Interviewer: The target is tRNA threonylcarbamoyladenosine biosynthesis protein TsaE from an Acidobacteriota bacterium.

Target sequence: MTVRVPRASLTTKSGKSVFVTRSPEETEALGRRIARGLTVPGVVLLRGSLGTGKTTLARGIATGLGLEDSSLVNSPSFTLVNIYKAKHLIYHVDLYRLEGERDFRSVGIEDFFGEDGVTIVEWGERLPFPARSALAVDLDDAGGDTRVITVSKPIRGKHKSRK

Starting minibinder: LTREEREILRQIGRQIEAMPPEEREEAKAAVFVWARRKFKSEVLAELEDPEEFWAVVKAAMAAAEEDEEEDQ

Backbone model:
């Protein structure tokens, strides 16, 4: 059995790579591939509507970072943050339920933007401050199990790889 | 279409062509709906047929720098 993962490069000159996934398993496998390209500290902003597979992708990223028990990865929409321990800490943040948006600073959300780990942010478009060198991932529902997932390099190209 | 949008369509086209033939039509239709919503292109907004969309994708693939990715 082979889970198909598109081979598109995460380091294209345009700074964007687009993937079409057709099952939760393919989305999770893409997450594992994304993890291979992350540095510590690292930030991944997951952006997309409800049901587009953000938590599935987050699970793939977490297992790709060495989390042994993938069943621990559940949506933290009620808890705000779940913290997993793998080789490094993984901060799994969900901004869906934060209300009165000025509360972001009062809850100390910055403390989860990891000098010692990787931060995966669901509903990342709601983050009230710029995340340095964040990898942005847009997940779009294309119907059925099909998702179009766009991985974008940081806006400032945190450090340009020479061509 | 912008240069960036054409590159995105090229990447999608390659992935769809790698699918089993029986799965391609559903993927084309799904990506068509997504692309019309995602891009601000009047060309795409006027298309109503996934096959017309696919023709645009194939044109982007054919116009690609396929003649210039030759480090093989």
């Amino acid at each position: 059995m082979t889970v198909r993962v598109p081979r598109a490069s995460l380091t294209t000159k345009s700074g964007k790579s687009v993937f079409v996934t057709r099952s939760p398993e393919e989305t999770e496998a893409l997450g594992r591939r994304i993890a291979r390209g992350l540095t510590v500290p690292g930030v991944v902003l997951l952006r997309g509507s409800l049901g587009t597979g953000k938590t599935t992708l987050a699970r793939g990223i977490a297992t790709g970072l060495g989390l042994e028990d993938s069943s621990l990865v559940n949506s933290p929409s009620f808890t705000l943050v779940n913290i997993y321990k793998a080789k490094h800490l993984i901060y799994h943040v969900d901004l869906y339920r934060l209300e009165g948006e000025r509360d972001f600073r009062s809850v100390g959300i910055e403390d989860f933007f990891g000098e010692d780990g990787v931060t995966i942010v669901e509903w990342g478009e709601r983050l009230p401050f710029p995340a340095r060198s964040a990898l942005a991932v847009d997940l779009d529902d294309a119907g059925g199990d099909t998702r179009v997932i766009t991985v974008s390099k940081p806006i400032r190209g945190k450090h340009k790889s020479r061509k | 279409l912008t240069r960036e949008e054409r590159e995105i369509l090229r990447q999608i086209g390659r992935q769809i062509e790698a699918m089993p033939p029986e799965e391609r039509e559903e993927a084309k239709a799904a990506v068509f709906v997504w692309a019309r919503r995602k891009f601000k292109s009047e060309v795409l907004a006027e298309l109503e047929d996934p096959e017309e969309f696919w023709a645009v994708v194939k044109a982007a693939m054919a116009a690609a720098e396929e003649d210039e990715e030759e480090d093989q």

Designer: Every structure and binding change here is a computed prediction, not a measurement.

Interviewer: What is your verdict on the binder substitution Q15T?

Designer: Unfavourable; predicted binding goes down. Q15, in the binder's first helix, hydrogen-bonds to the backbone of target V18 and V20 and lies against F19. The variant cannot be placed reliably, perhaps because threonine's branched side chain suits this helix poorly.

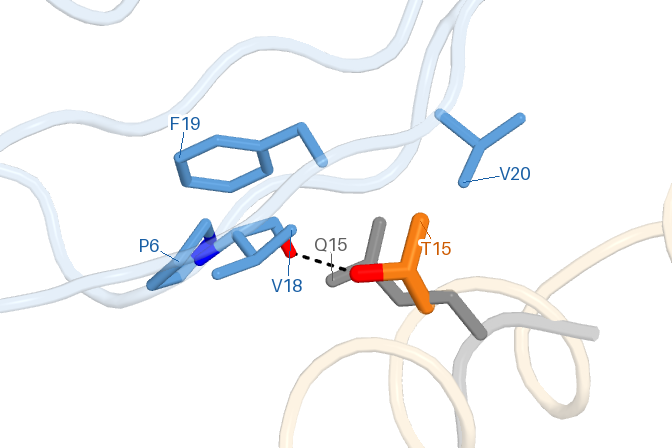
Q15T near target V18, F19 and V20, with the old side chain gray, the new orange and target residues blue. In every panel, a dashed line is a polar contact in that particular model; only those that persist from model to model count as bonds in the text.

Interviewer: Consider Q11L. Does it raise, lower or preserve binding?

Designer: It raises predicted binding and becomes the running best. This first-helix position trades backbone hydrogen bonds with target K16 and V18 for packing against L10 and T11, which plausibly suits nonpolar leucine. Binder R3 and E7 also gain contacts with target K13, and binder E4 with target S14.

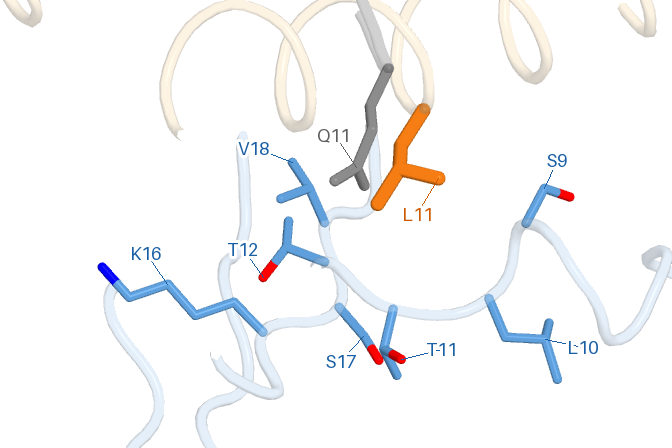
Q11L beside target L10, T11, K16 and V18.

Interviewer: Does E7D+Q15S+A27V loosen the binder's hold?

Designer: No, the modelled hold becomes firmer, and all three carry forward. Binder D7 keeps the backbone hydrogen bond to target K13, and binder S15 keeps the one to target V20. In the second helix, V27 adds packing against target R22, while binder L11 now also reaches target S17 and V18. No substitution can take sole credit.

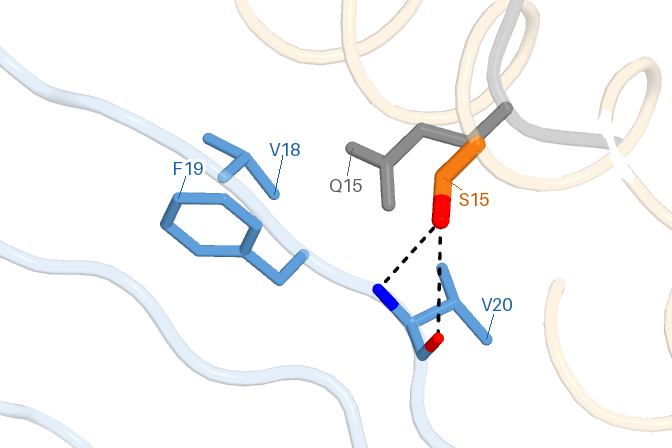
Q15S beside target V18, F19 and V20.

Interviewer: Is I8A+M19I+W34Y worth synthesizing for tighter binding?

Designer: No, it is predicted to bind far worse. In the running best, I8 rests on target V18, loop residue M19 on target V20 and R22, and W34 on target D140, A142 and V148, with a hydrogen bond to D140. Shrinking or reshaping these side chains may leave gaps, but the variant has no dependable placement to inspect.

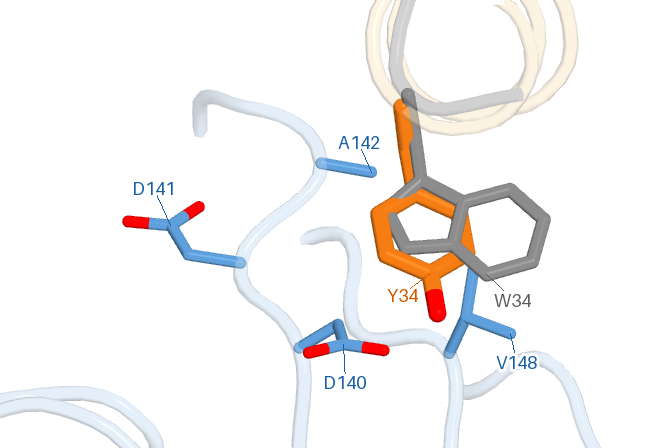
W34Y laid onto the earlier design's pose, near target D140, A142 and V148.

Interviewer: Is I8G+A30T+E69H a weaker or stronger partner?

Designer: Much weaker, the prediction suggests, and its docking is uncertain. Glycine removes the side chain that meets target V18 and may loosen the helix. Threonine may crowd the spot where binder A30 fits against target A142 and T146. Binder E69 has no lasting contact to lose, though the effects cannot be separated.

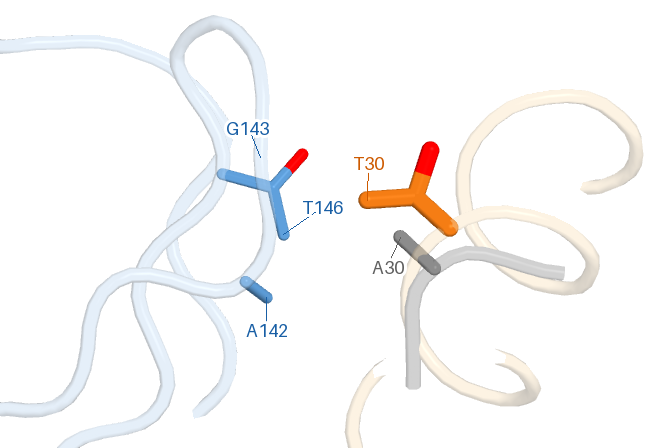
A30T beside target A142, G143 and T146.

Interviewer: Tell me whether R10I+S15D+P20V raises, lowers or preserves binding.

Designer: It lowers predicted binding sharply. Binder position 10 loses its backbone hydrogen bond to target S9, and position 20 its faint contact with target R22. Binder D15 still bonds to target V20 but stops packing there, and binder L11 loses target S17. Any of these could contribute.

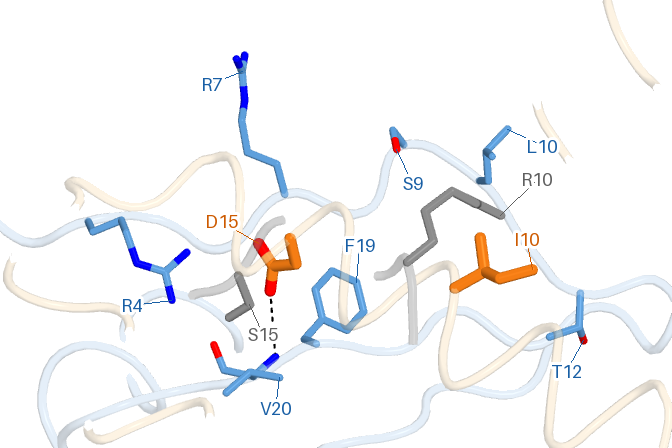
S15D and R10I near target S9, L10, F19 and V20.

Interviewer: How would you judge V31Y?

Designer: Very unfavourable; expected binding falls steeply. V31, in the binder's second helix, sits against target V20. Tyrosine is probably too bulky there, although no trustworthy arrangement emerges to show it.

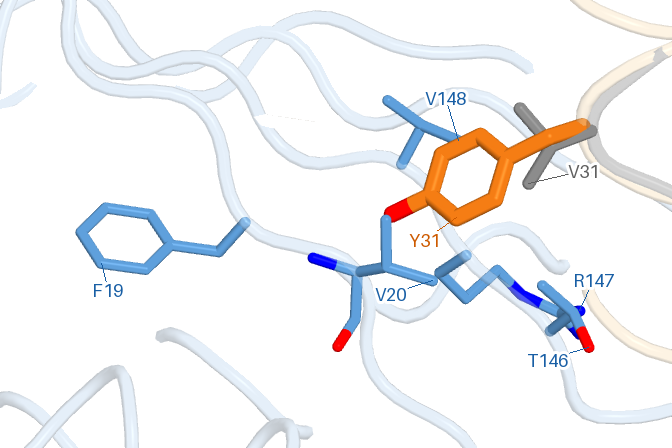
V31Y laid onto the earlier design's pose, near target V20, T146 and V148.

Interviewer: Take E4A. What happens to binding?

Designer: Predicted binding drops greatly. Early in the first helix, E4 hydrogen-bonds to target T12 and S14 and forms a salt bridge with K16. Alanine can do neither, and the binder's position becomes uncertain.

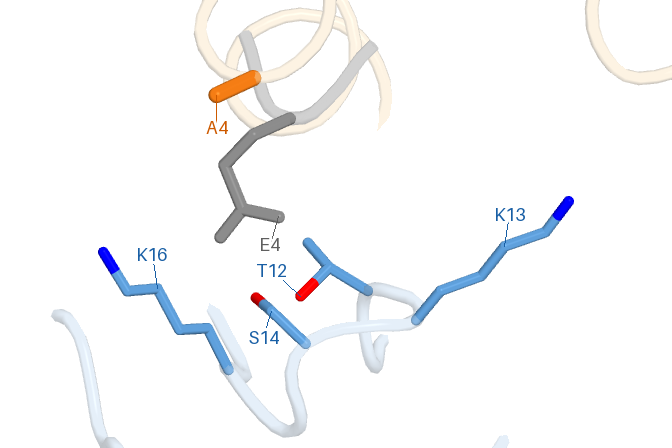
E4A beside target T12, S14 and K16.

Interviewer: Does P20Q+K38N reduce the hold?

Designer: Yes, the computed hold is much reduced, with no convincing fit. Binder P20 only grazes target R22, whereas binder K38 forms a salt bridge with target D140. Losing that charge pair is the likelier cause, but this round does not isolate it.

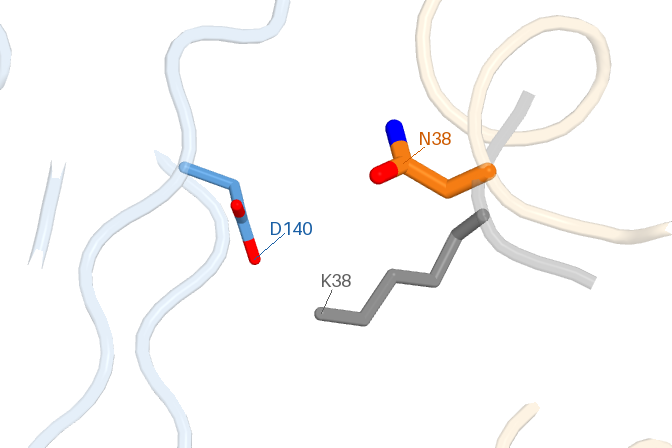
K38N beside target D140.

Interviewer: Would E4Q be worth making?

Designer: No, it is expected to bind far worse. Glutamine merely brushes target S14, losing the hydrogen bonds and the salt bridge to target K16. Since it resembles glutamate in size, and alanine also fares badly, the negative charge seems to matter.

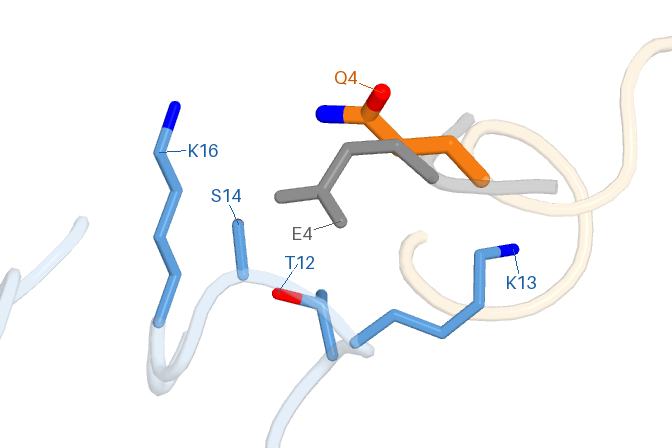
E4Q beside target T12, S14 and K16.

Interviewer: Does D7E+L11Q+R14A make a stronger or weaker partner?

Designer: Weaker, by prediction, and the binder shifts. Its Q11 regains backbone hydrogen bonds with target K16 and V18 but gives up packing against L10 and T11. Binder E7 loses target T12 and K13, and binder A14 loses arginine's glancing contacts. The restored bonds apparently do not compensate.

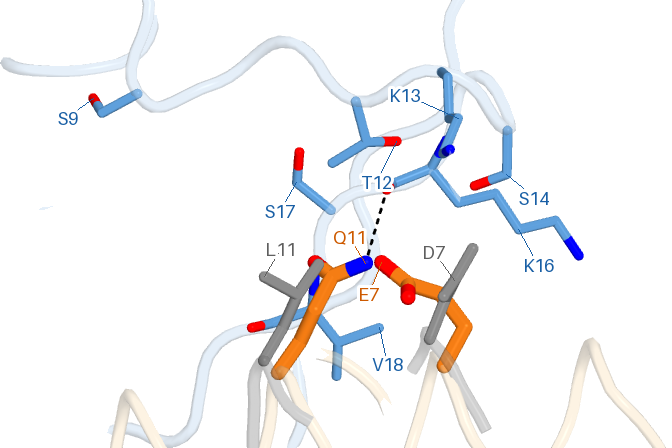
L11Q and D7E near target T12, K13, K16 and V18.

Interviewer: Which way does R3M+R10Y+I12A move binding?

Designer: It lowers modelled binding. Binder M3 removes a positive charge near target K13, and binder Y10 swaps a backbone hydrogen bond to target S9 for packing against L10. Binder A12 scarcely reaches target V18 and V20, which isoleucine covers. That lost packing may outweigh any relief from repulsion.

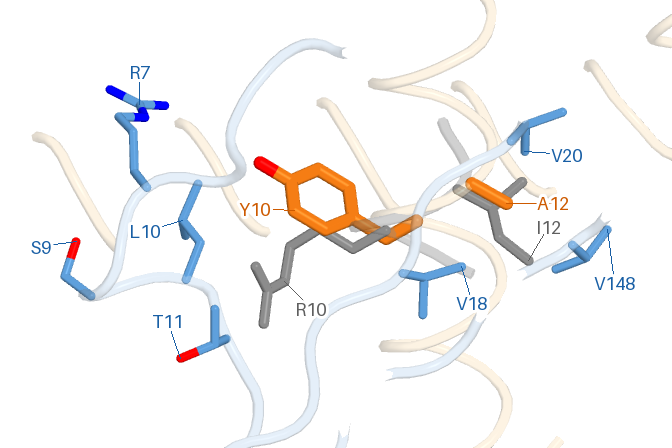
R10Y and I12A near target S9, L10, V18 and V20.

Interviewer: What verdict does R14E+E66G get?

Designer: Favourable; predicted binding goes up, and both join the running best. Binder R14 only skims target A8, S9 and L10, and neither new residue makes a stable contact, so the contacts do not explain the gain.

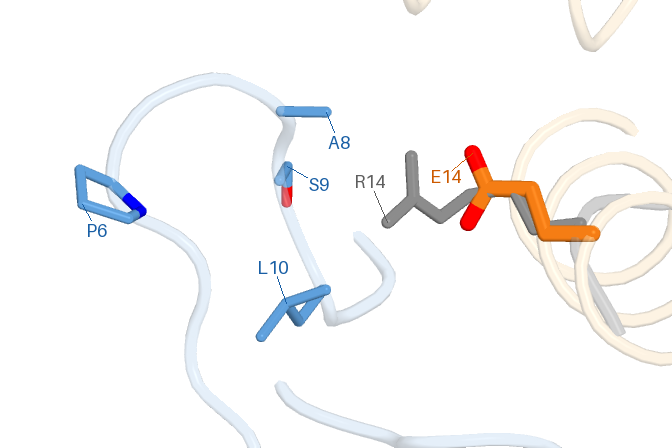
R14E near target A8, S9 and L10.

Interviewer: Consider E48K+W54Y+A64E. Does binding rise, fall or stay level?

Designer: It rises in the prediction, and all three are kept. Binder positions 48 and 64 lie in loops and 54 in the fourth helix. None steadily engages the target before or after, leaving the reason unclear.

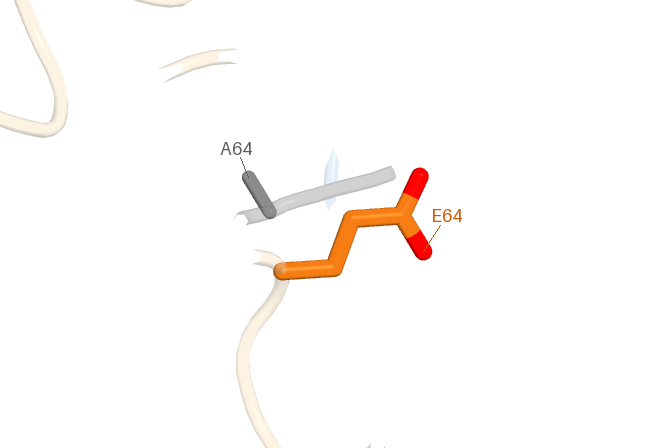
A64E, with no target residue close enough to draw.

Interviewer: Does L11M+E23S+A30E weaken the hold?

Designer: Yes, the predicted hold is reduced. Binder M11 leaves target L10 and T11 and picks up K16. Binder S23 replaces a salt bridge to target R22 with a hydrogen bond and packing, while binder E30 hydrogen-bonds to target T146. The binder also shifts, and its E4 loses target T12 and the S14 backbone, so blame may be shared.

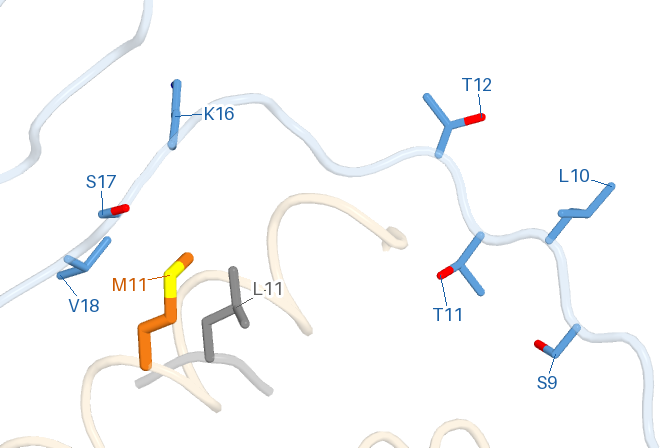
L11M near target L10, T11, K16 and V18.

Interviewer: Is S15M worth synthesizing?

Designer: No, its predicted binding is far worse. Methionine lies against target P6, F19 and V20 but forfeits serine's hydrogen bond to the V20 backbone. Binder E4 again loses target T12 and the S14 backbone. Position 15 may need both a hydrogen-bonding group and a suitable shape, since threonine also disappoints.

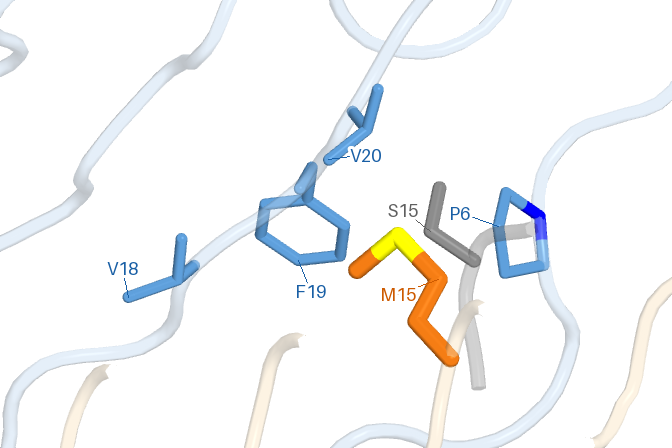
S15M beside target P6, F19 and V20.

Interviewer: Which design is best overall?

Designer: The one carrying E7D+Q11L+R14E+Q15S+A27V+E48K+W54Y+A64E+E66G. It is predicted to bind far better than the start, with a confidently modelled interface.

Final sequence: LTREERDILRLIGESIEAMPPEEREEVKAAVFVWARRKFKSEVLAELKDPEEFYAVVKAAMAAEEGDEEEDQ

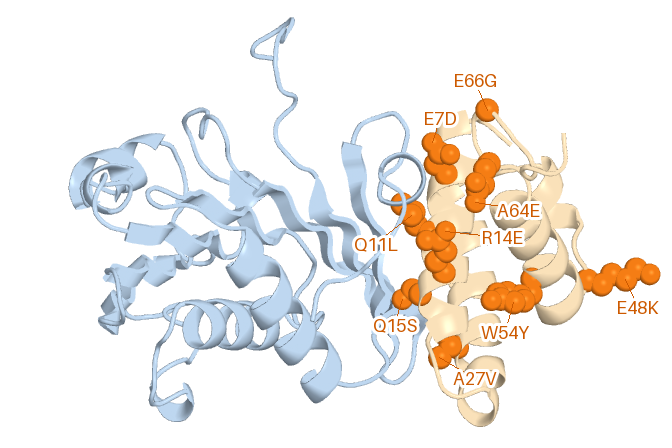
The final complex, with the target pale blue, the binder pale orange and side chains that differ from the start as orange spheres.

Interviewer: What does this target want from a binder?

Designer: The predictions favour nonpolar cover over the target strand bearing V18 and V20, supplied by binder I8, L11, I12, M19 and V31. Beside it, binder A30 and W34 fit the target patch around A142, and binder V27 meets target R22.

Around that packing, they favour glutamate at binder position 4 for target T12 and S14, with binder D7, R10 and S15 hydrogen-bonding to the target backbone. Salt bridges join binder E23 to target R22 and binder K38 to target D140.

They disfavour alanine or glutamine at binder position 4, threonine or methionine at 15, and tyrosine at 31. Trimming binder I8, I12 or W34, or neutralizing E23 or K38, also looks costly, though that evidence comes only from combined substitutions.